# A nanobody against L-fucose mutarotase, substitution by substitution

The target is a bacterial L-fucose mutarotase, and the binder is a nanobody. All structures and binding effects here are computed, and only experiments could confirm them.

Target sequence: MLKGIPSLLSPELLKIMMEMGHGDELVLGDGNFPAASCAQRLIRLDGHGVPEILDAILSLFPLDTYVDAPVAVMQVADSDPTVPVIWDEYRRIIAKHQPAKIQEIERFAFYDRARKSYAIIATGETALYANIILKKGVVKE

Starting nanobody: QVQLQESGGGLVQPGGSLRLSCAASGTILSDNDNGWYRQAPGKERELVASIYRSGSTLYAESVEGRFTISRDNVKNTLYLQMNSLKPEDTAMYYCRDRRYNSWGQGTQVTVSS

In silico complex, binder last:
């Protein structure tokens, strides 16, 4: 453990976040997300839900300011009545650390983007449509 | 069958306090993330507070410092301690267990202006 580092952030995850460059993407997958089959680099944090992991990550991880929406979630299909209430938690967490727009990406396009991401975190999140993509920005002094 | 029963709402003067309770059956609250939401007439349901499996918490900006979420794992009950209540806190309050996408019936909180 280190001073100033959330204990949820494993050494492996910290290494991944430090190695990522400007524009690289990190995906947090819910419990149903095909993280192992999509990931170039897989991190398992199955004991936690996405909001808790997101809050810890965003305390250190800069979001890209050179794009309109550096955060993406998976769009709910037109025929699906699900209302992803968990997105309210994401909005609160993002606003707390670094206000940024959230875009919605169609399901198959989301999978394609996830396969190109630097890393995917497999989480224990039980909510539907809880997947989220973060685009890394730059640290500015 | 998951059942959530909210209680503890009522009429209170500005600056007053209330403690909401949510008794759960058919689920173990500590096995997942839980939360309180509220809905004022004509408005969308909004997050008030969450408590996560680890025991860490998240609060809406409007209630941070005034409200405290907690969970009694022995009683399988979720709580919301609401202090320094304001008229804008008037709403129907709902508890939620995220694993089963389950909502309670709600308990009305009314803060007189």
């Amino acid at each position: 453990m280190l001073k100033g580092i959330p204990s949820l952030l494993s050494p492996e995850l910290l290494k991944i976040m430090m190695e990522m460059g400007h524009g690289d993407e990190l995906v947090l997958g819910d419990g149903n997300f095909p993280a192992a089959s999509c990931a170039q680099r897989l991190i398992r944090l199955d004991g936690h839900g996405v909001p808790e992991i997101l809050d810890a990550i965003l305390s250190l991880f800069p979001l890209d300011t050179y794009v309109d929406a550096p955060v993406a979630v998976m769009q709910v299909a037109d025929s699906d009545p699900t209302v992803p209430v968990i997105w309210d938690e994401y909005r609160r967490i993002i606003a707390k650390h670094q206000p940024a727009k959230i875009q919605e990406i169609e399901r198959f396009a989301f999978y394609d983007r996830a396969r190109k991401s630097y890393a995917i975190i497999a989480t224990g999140e039980t909510a539907l449509y809880a997947n989220i993509i973060l685009k890394k920005g730059v640290v500015k002094e | 069958q998951v059942q959530l029963q909210e209680s503890g709402g009522g009429l209170v003067q500005p600056g007053g306090s209330l403690r909401l309770s949510c008794a759960a059956s058919g689920t173990i609250l500590s096995d997942n993330d839980n939360g309180w939401y509220r809905q004022a007439p004509g408005k969308e349901r909004e997050l008030v507070a969450s408590i996560y499996r680890s025991g860490s918490t998240l609060y809406a900006e409007s209630v941070e410092g005034r409200f405290t979420i907690s969970r009694d794992n022995v009683k399988n009950t979720l709580y919301l301690q609401m202090n320094s209540l304001k008229p804008e806190d008037t709403a129907m309050y709902y508890c939620r267990d995220r694993r089963y996408n389950s909502w309670g019936q709600g308990t009305q909180v009314t803060v007189s202006s």

Numbering runs sequentially along each chain rather than following an antibody scheme.

The nanobody sits across two helical stretches and their neighboring loops. In CDR2, Ser54 and Ser56 hydrogen-bond to target Glu52, while Ser50 and Tyr52 bond to target Glu89. In CDR3, Arg98 forms salt bridges with target Glu89 and Glu125. Framework side chains cover target Val85.

Each variant is built from the parent, the best design so far, and replaces it only if predicted to bind better.

## Variant 1

After changing tyrosine 52 to histidine, serine 56 to asparagine and arginine 98 to glutamine, predicted affinity is far lower. The model finds no reliable placement for the nanobody. All three original residues engage target glutamates, and the new glutamine has no charge for salt bridges, but the effects cannot be separated.

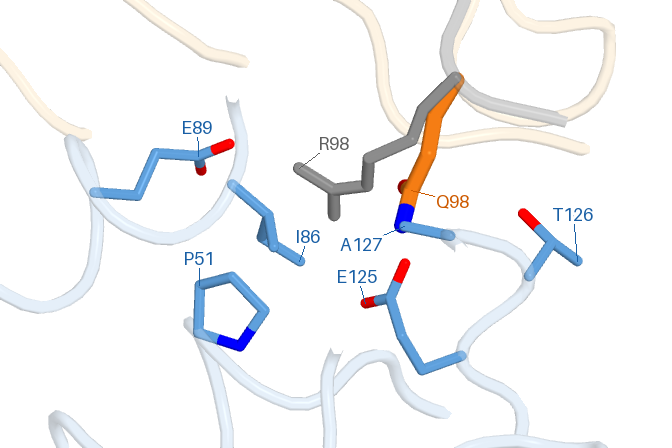
Arginine 98 to glutamine, overlaid on the parent's pose, with the old side chain gray, the new one orange, and target residues including Glu89 and Glu125 blue. These views use one predicted model apiece and draw its polar contacts as dashes; the text goes by what most predictions agree on, which may be fewer bonds.

## Variant 2

The predicted outcome for serine 50 to isoleucine, arginine 53 to tyrosine and arginine 99 to tyrosine is a large loss against the parent. No dependable pose emerges. Isoleucine cannot reproduce Ser50's hydrogen bond to target Glu89, and tyrosine may not mimic Arg53, which lies against target His48 and bonds to the Gly124 backbone.

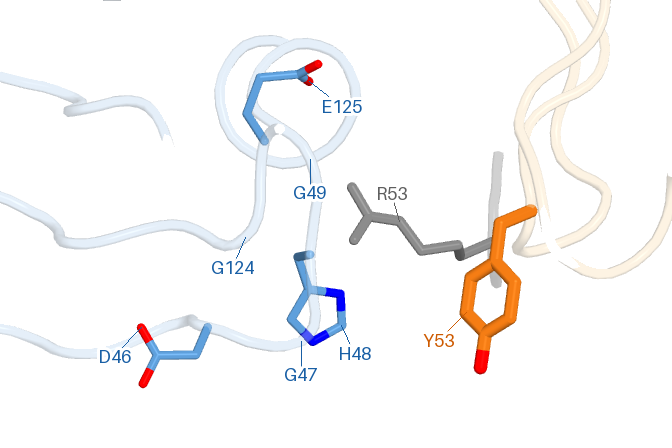
Arginine 53 to tyrosine near target His48 and Gly124.

## Variant 3

Predicted binding with arginine 99 to leucine worsens sharply. The CDR3 arginine only grazes target Thr126, whereas leucine settles against it. Elsewhere, though, binder Asn32 loses its hydrogen bond to Thr126, and Arg53 lets go of target His48 and Gly124. The local gain seems to cost more along the target's loops.

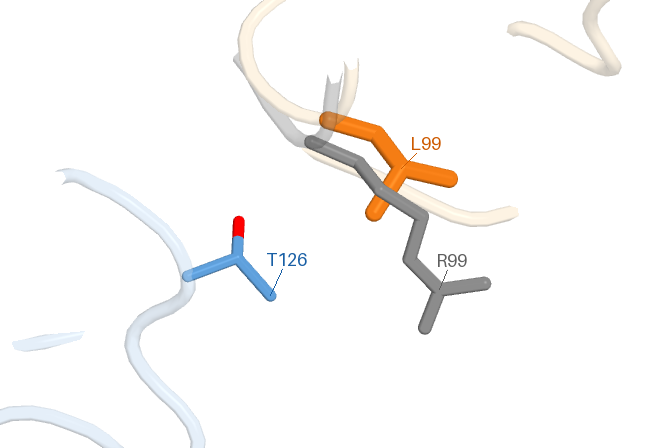
Arginine 99 to leucine beside target Thr126.

## Variant 4

The form with serine 50 to asparagine, serine 56 to isoleucine and arginine 98 to leucine is predicted to grip far less tightly. Its position is uncertain. Leucine cannot pair with target Glu89 or Glu125, so a greasy side chain between these acids is one plausible cause.

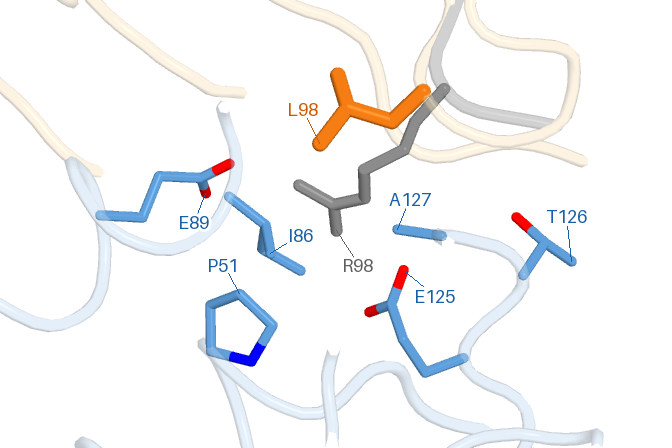
Arginine 98 to leucine, overlaid on the parent's pose, near target Ile86, Glu89 and Glu125.

## Variant 5

Engineered into the parent, tyrosine 52 to histidine, serine 54 to glutamate and leucine 58 to phenylalanine greatly loosen predicted binding. There is no trustworthy pose. The new glutamate may repel target Glu52, and phenylalanine may fit poorly where Leu58 nestles among target Glu89, Arg92 and Ile93.

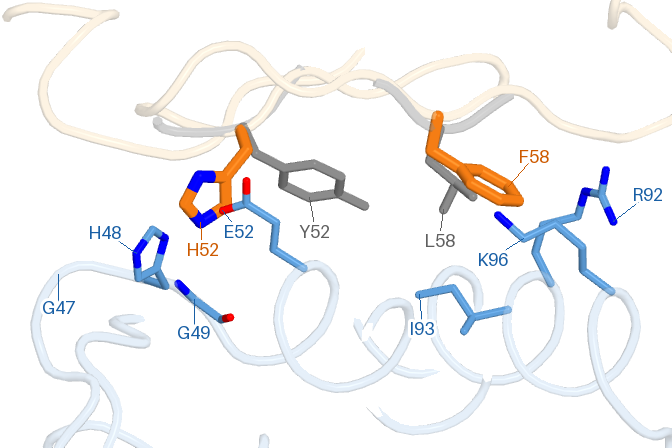
Leucine 58 to phenylalanine and tyrosine 52 to histidine, overlaid on the parent's pose, with target Glu52, Arg92 and Ile93.

## Variant 6

After changing serine 56 to arginine, predicted affinity is lower. Serine's hydrogen bond to target Glu52 gives way to side-chain packing and a salt bridge with target Asp55. Meanwhile, binder Arg53 switches backbone partners from target Gly124 to Gly47, and Arg98 leaves target Ala127. The new charge pair apparently fails to repay these changes.

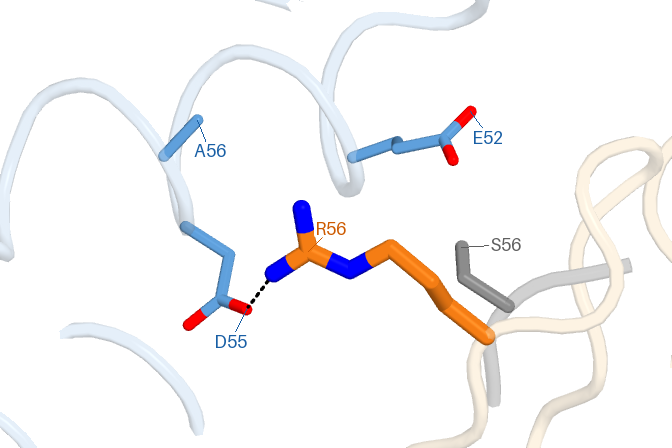
Serine 56 to arginine near target Glu52 and Asp55.

## Variant 7

For asparagine 32 to glutamine, serine 50 to lysine and arginine 53 to glutamine, the computed result is a heavy loss. The nanobody cannot be placed with confidence. The replacements are all polar, but their different lengths may spoil the hydrogen bonds to target Thr126, Glu89 and Gly124, respectively.

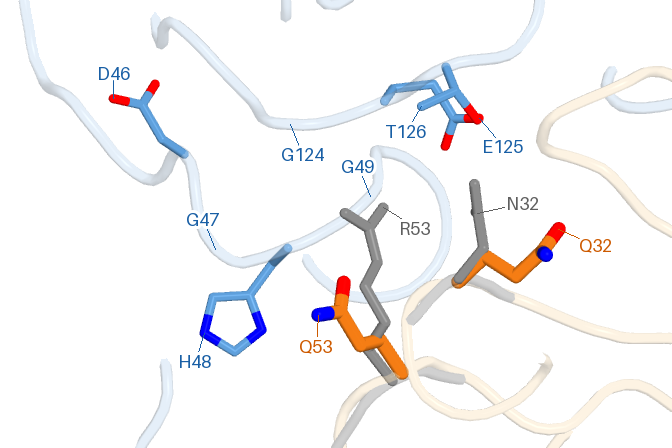
Arginine 53 and asparagine 32, each to glutamine, overlaid on the parent's pose, near target His48, Gly124 and Thr126.

## Variant 8

Predicted binding with arginine 98 to histidine improves. Histidine keeps the contact with target Pro51 and Ile86, gives up Ala127, and trades the salt bridges to Glu89 and Glu125 for hydrogen bonds. A compact polar ring may satisfy both acids with less flexibility to lose on binding. This variant becomes the parent.

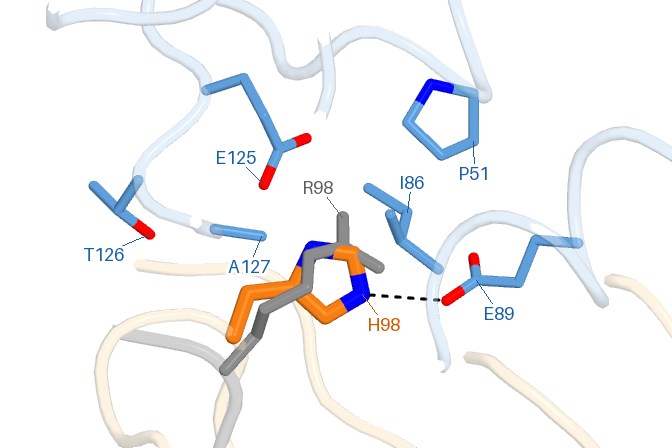
Arginine 98 to histidine among target Pro51, Ile86, Glu89 and Glu125.

## Variant 9

The form with tyrosine 52 to proline, serine 56 to glycine and arginine 99 to histidine is expected to grip much less tightly. No convincing pose is found. Proline removes the ring that rests on target Pro51 and bonds to Glu89, and together with glycine it could reshape CDR2.

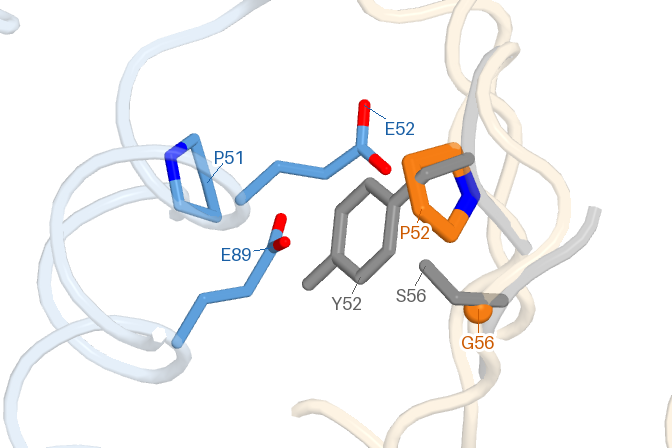
Tyrosine 52 to proline and serine 56 to glycine, overlaid on the parent's pose, with target Pro51, Glu52 and Glu89.

## Variant 10

Introduced together, arginine 53 to phenylalanine, serine 54 to arginine and tyrosine 59 to tryptophan severely weaken modelled binding. The pose is unresolved. Phenylalanine has no side-chain donor for target Gly124, and arginine may be too long for Ser54's place beside target Glu52. Tyr59 bonds to target Arg92 through its backbone, so its role is less clear.

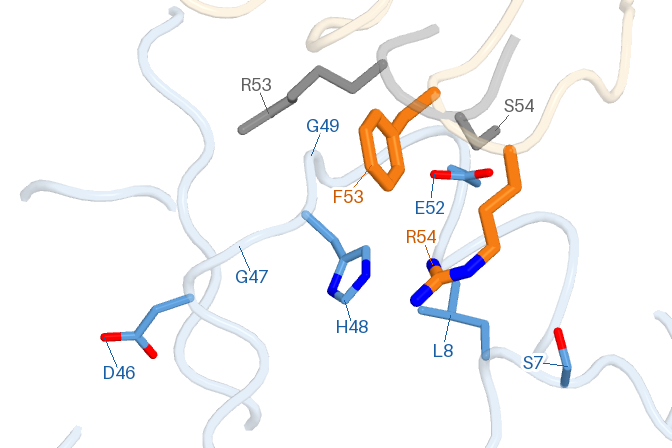
Arginine 53 to phenylalanine and serine 54 to arginine near target Gly47, His48 and Glu52.

## Variant 11

After changing asparagine 32 to serine, leucine 58 to phenylalanine and histidine 98 to tyrosine, predicted affinity is much lower. The model gives no firm placement. Tyrosine may overfill histidine's space between target Glu89 and Glu125, although serine falling short of target Thr126 or extra bulk at binder position 58 could also contribute.

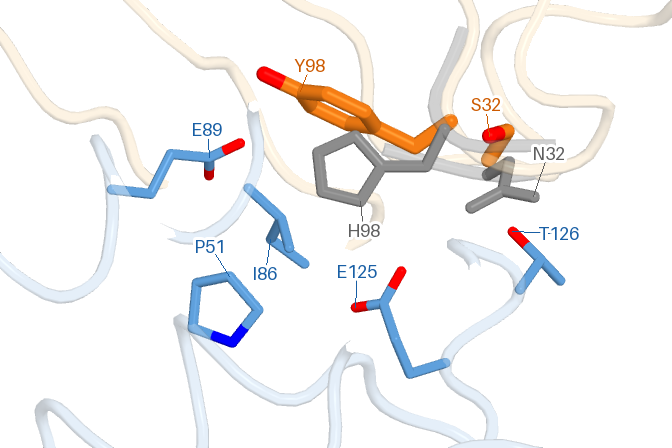
Histidine 98 to tyrosine and asparagine 32 to serine, overlaid on the parent's pose, near target Glu89, Glu125 and Thr126.

## Variant 12

The predicted outcome for asparagine 32 to tryptophan, serine 50 to arginine and arginine 96 to leucine is roughly a wash. The pose shifts. Trp32 leaves target Thr126 for Gly47, His48 and Gly124, while Arg50 forms salt bridges with target Glu89 and Glu125. Binder Asp33 is no longer close to the like-charged Glu125.

In exchange, Leu96 loses touch with target Val85, Arg53 leaves target His48, and Tyr52 swaps target Glu89 for Asp55. Gains and losses appear to cancel, and the parent stays.

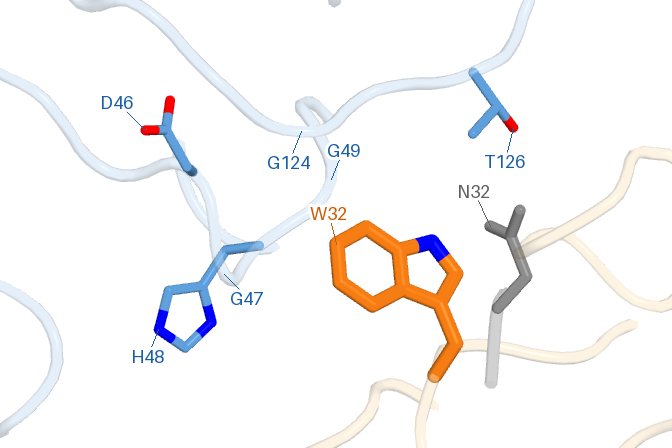
Asparagine 32 to tryptophan near target Gly47, His48, Gly124 and Thr126.

## Variant 13

Modelled binding with arginine 53 to isoleucine, histidine 98 to arginine and asparagine 101 to aspartate worsens greatly. Arg98 regains its salt bridges, but Ile53 abandons target His48 and Gly124, and binder Asn32 loses its bond to target Thr126. Asp101 lacks asparagine's faint contact with target Thr82 and Val83. Undoing the histidine and releasing the loops probably both hurt.

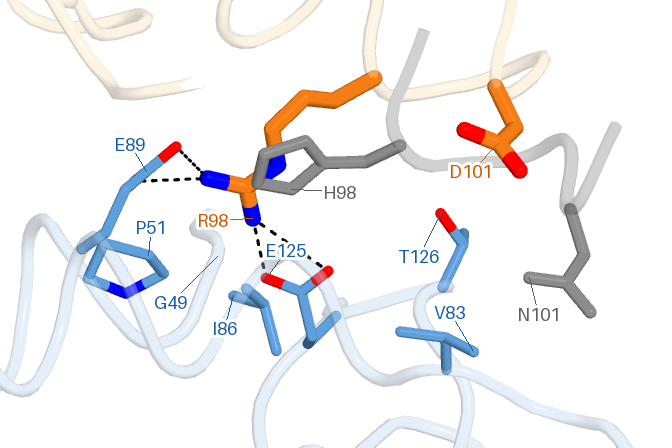
Histidine 98 to arginine and asparagine 101 to aspartate, with target Val83, Glu89 and Glu125.

## Variant 14

The arginine 96 to valine form is predicted to grip less tightly. This CDR3 position no longer contacts target Val85, and binder His98 loses its hydrogen bond to target Glu125. Leucine also missed Val85, which suggests that reach matters more here than hydrophobicity.

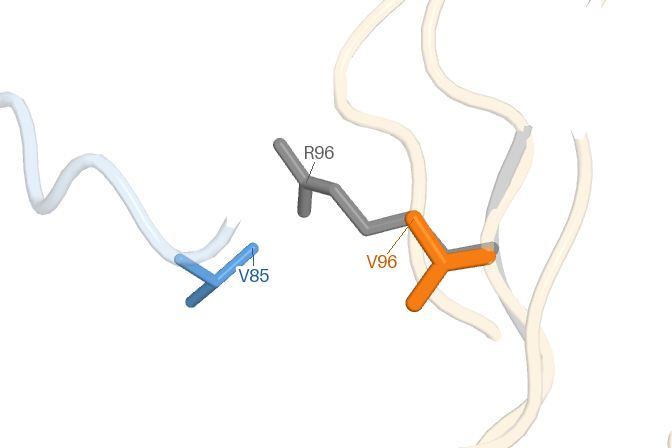
Arginine 96 to valine near target Val85.

## Variant 15

Engineered into the parent, tyrosine 52 to tryptophan, serine 56 to leucine and arginine 99 to glutamine tighten predicted binding. Tryptophan keeps tyrosine's contacts, including the hydrogen bond to target Glu89, and extends to target Asp55 and Ile93. Gln99 stays against target Thr126 and adds a hydrogen bond through its backbone.

Leu56 gives up serine's bond and only brushes target Glu52, and binder Tyr37 loses a bond to target Glu89. The broader ring is a plausible source of the gain, but no substitution is isolated. All three are kept.

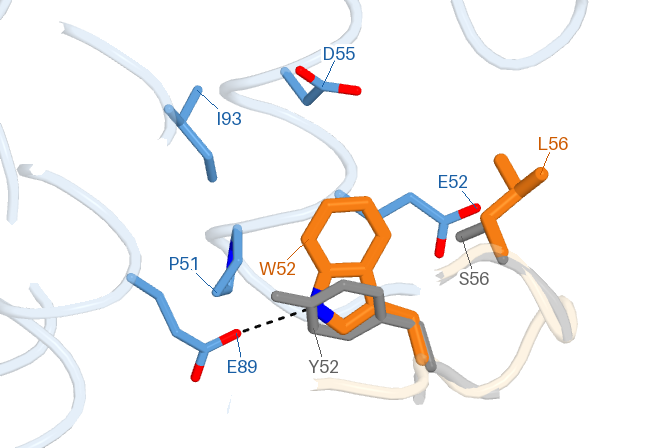
Tyrosine 52 to tryptophan and serine 56 to leucine, with target Pro51, Glu52, Asp55, Glu89 and Ile93.

## What this target wants

The best design is variant 15, carrying Trp52, Leu56, His98 and Gln99. It has a confidently modelled interface and is predicted to bind far better than the start.

Final nanobody: QVQLQESGGGLVQPGGSLRLSCAASGTILSDNDNGWYRQAPGKERELVASIWRSGLTLYAESVEGRFTISRDNVKNTLYLQMNSLKPEDTAMYYCRDHQYNSWGQGTQVTVSS

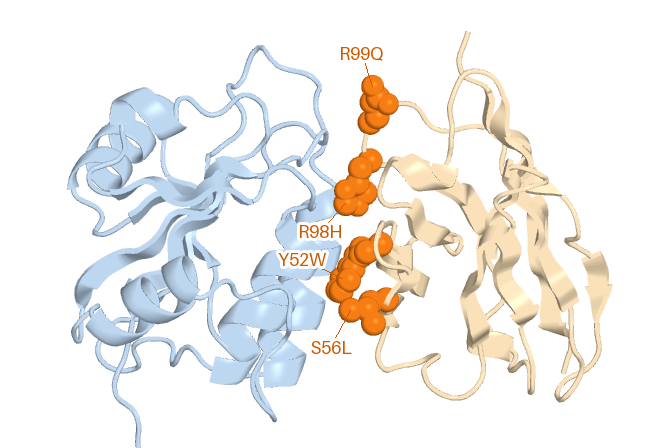
The final complex, with the target pale blue, the nanobody pale orange, and side chains that differ from the start as orange spheres.

The predictions favor hydrogen-bonding rings at the center of this acidic site: histidine at binder position 98, between target Glu89 and Glu125, and probably tryptophan at 52, spanning both helical stretches. Around them, they support keeping small donors at 50 and 54 and leucine at 58, although these were changed only in combinations, and arginine at 50 is tolerated in a shifted pose.

At the edges, the predictions favor the long Arg96 alongside the framework over target Val85, with Asn32, Arg53 and Gln99 holding the target's loops. They argue against valine at 96, leucine at 99 and arginine at 56. A new salt bridge or hydrophobic contact seems worthwhile only if it makes up for the contacts it disturbs.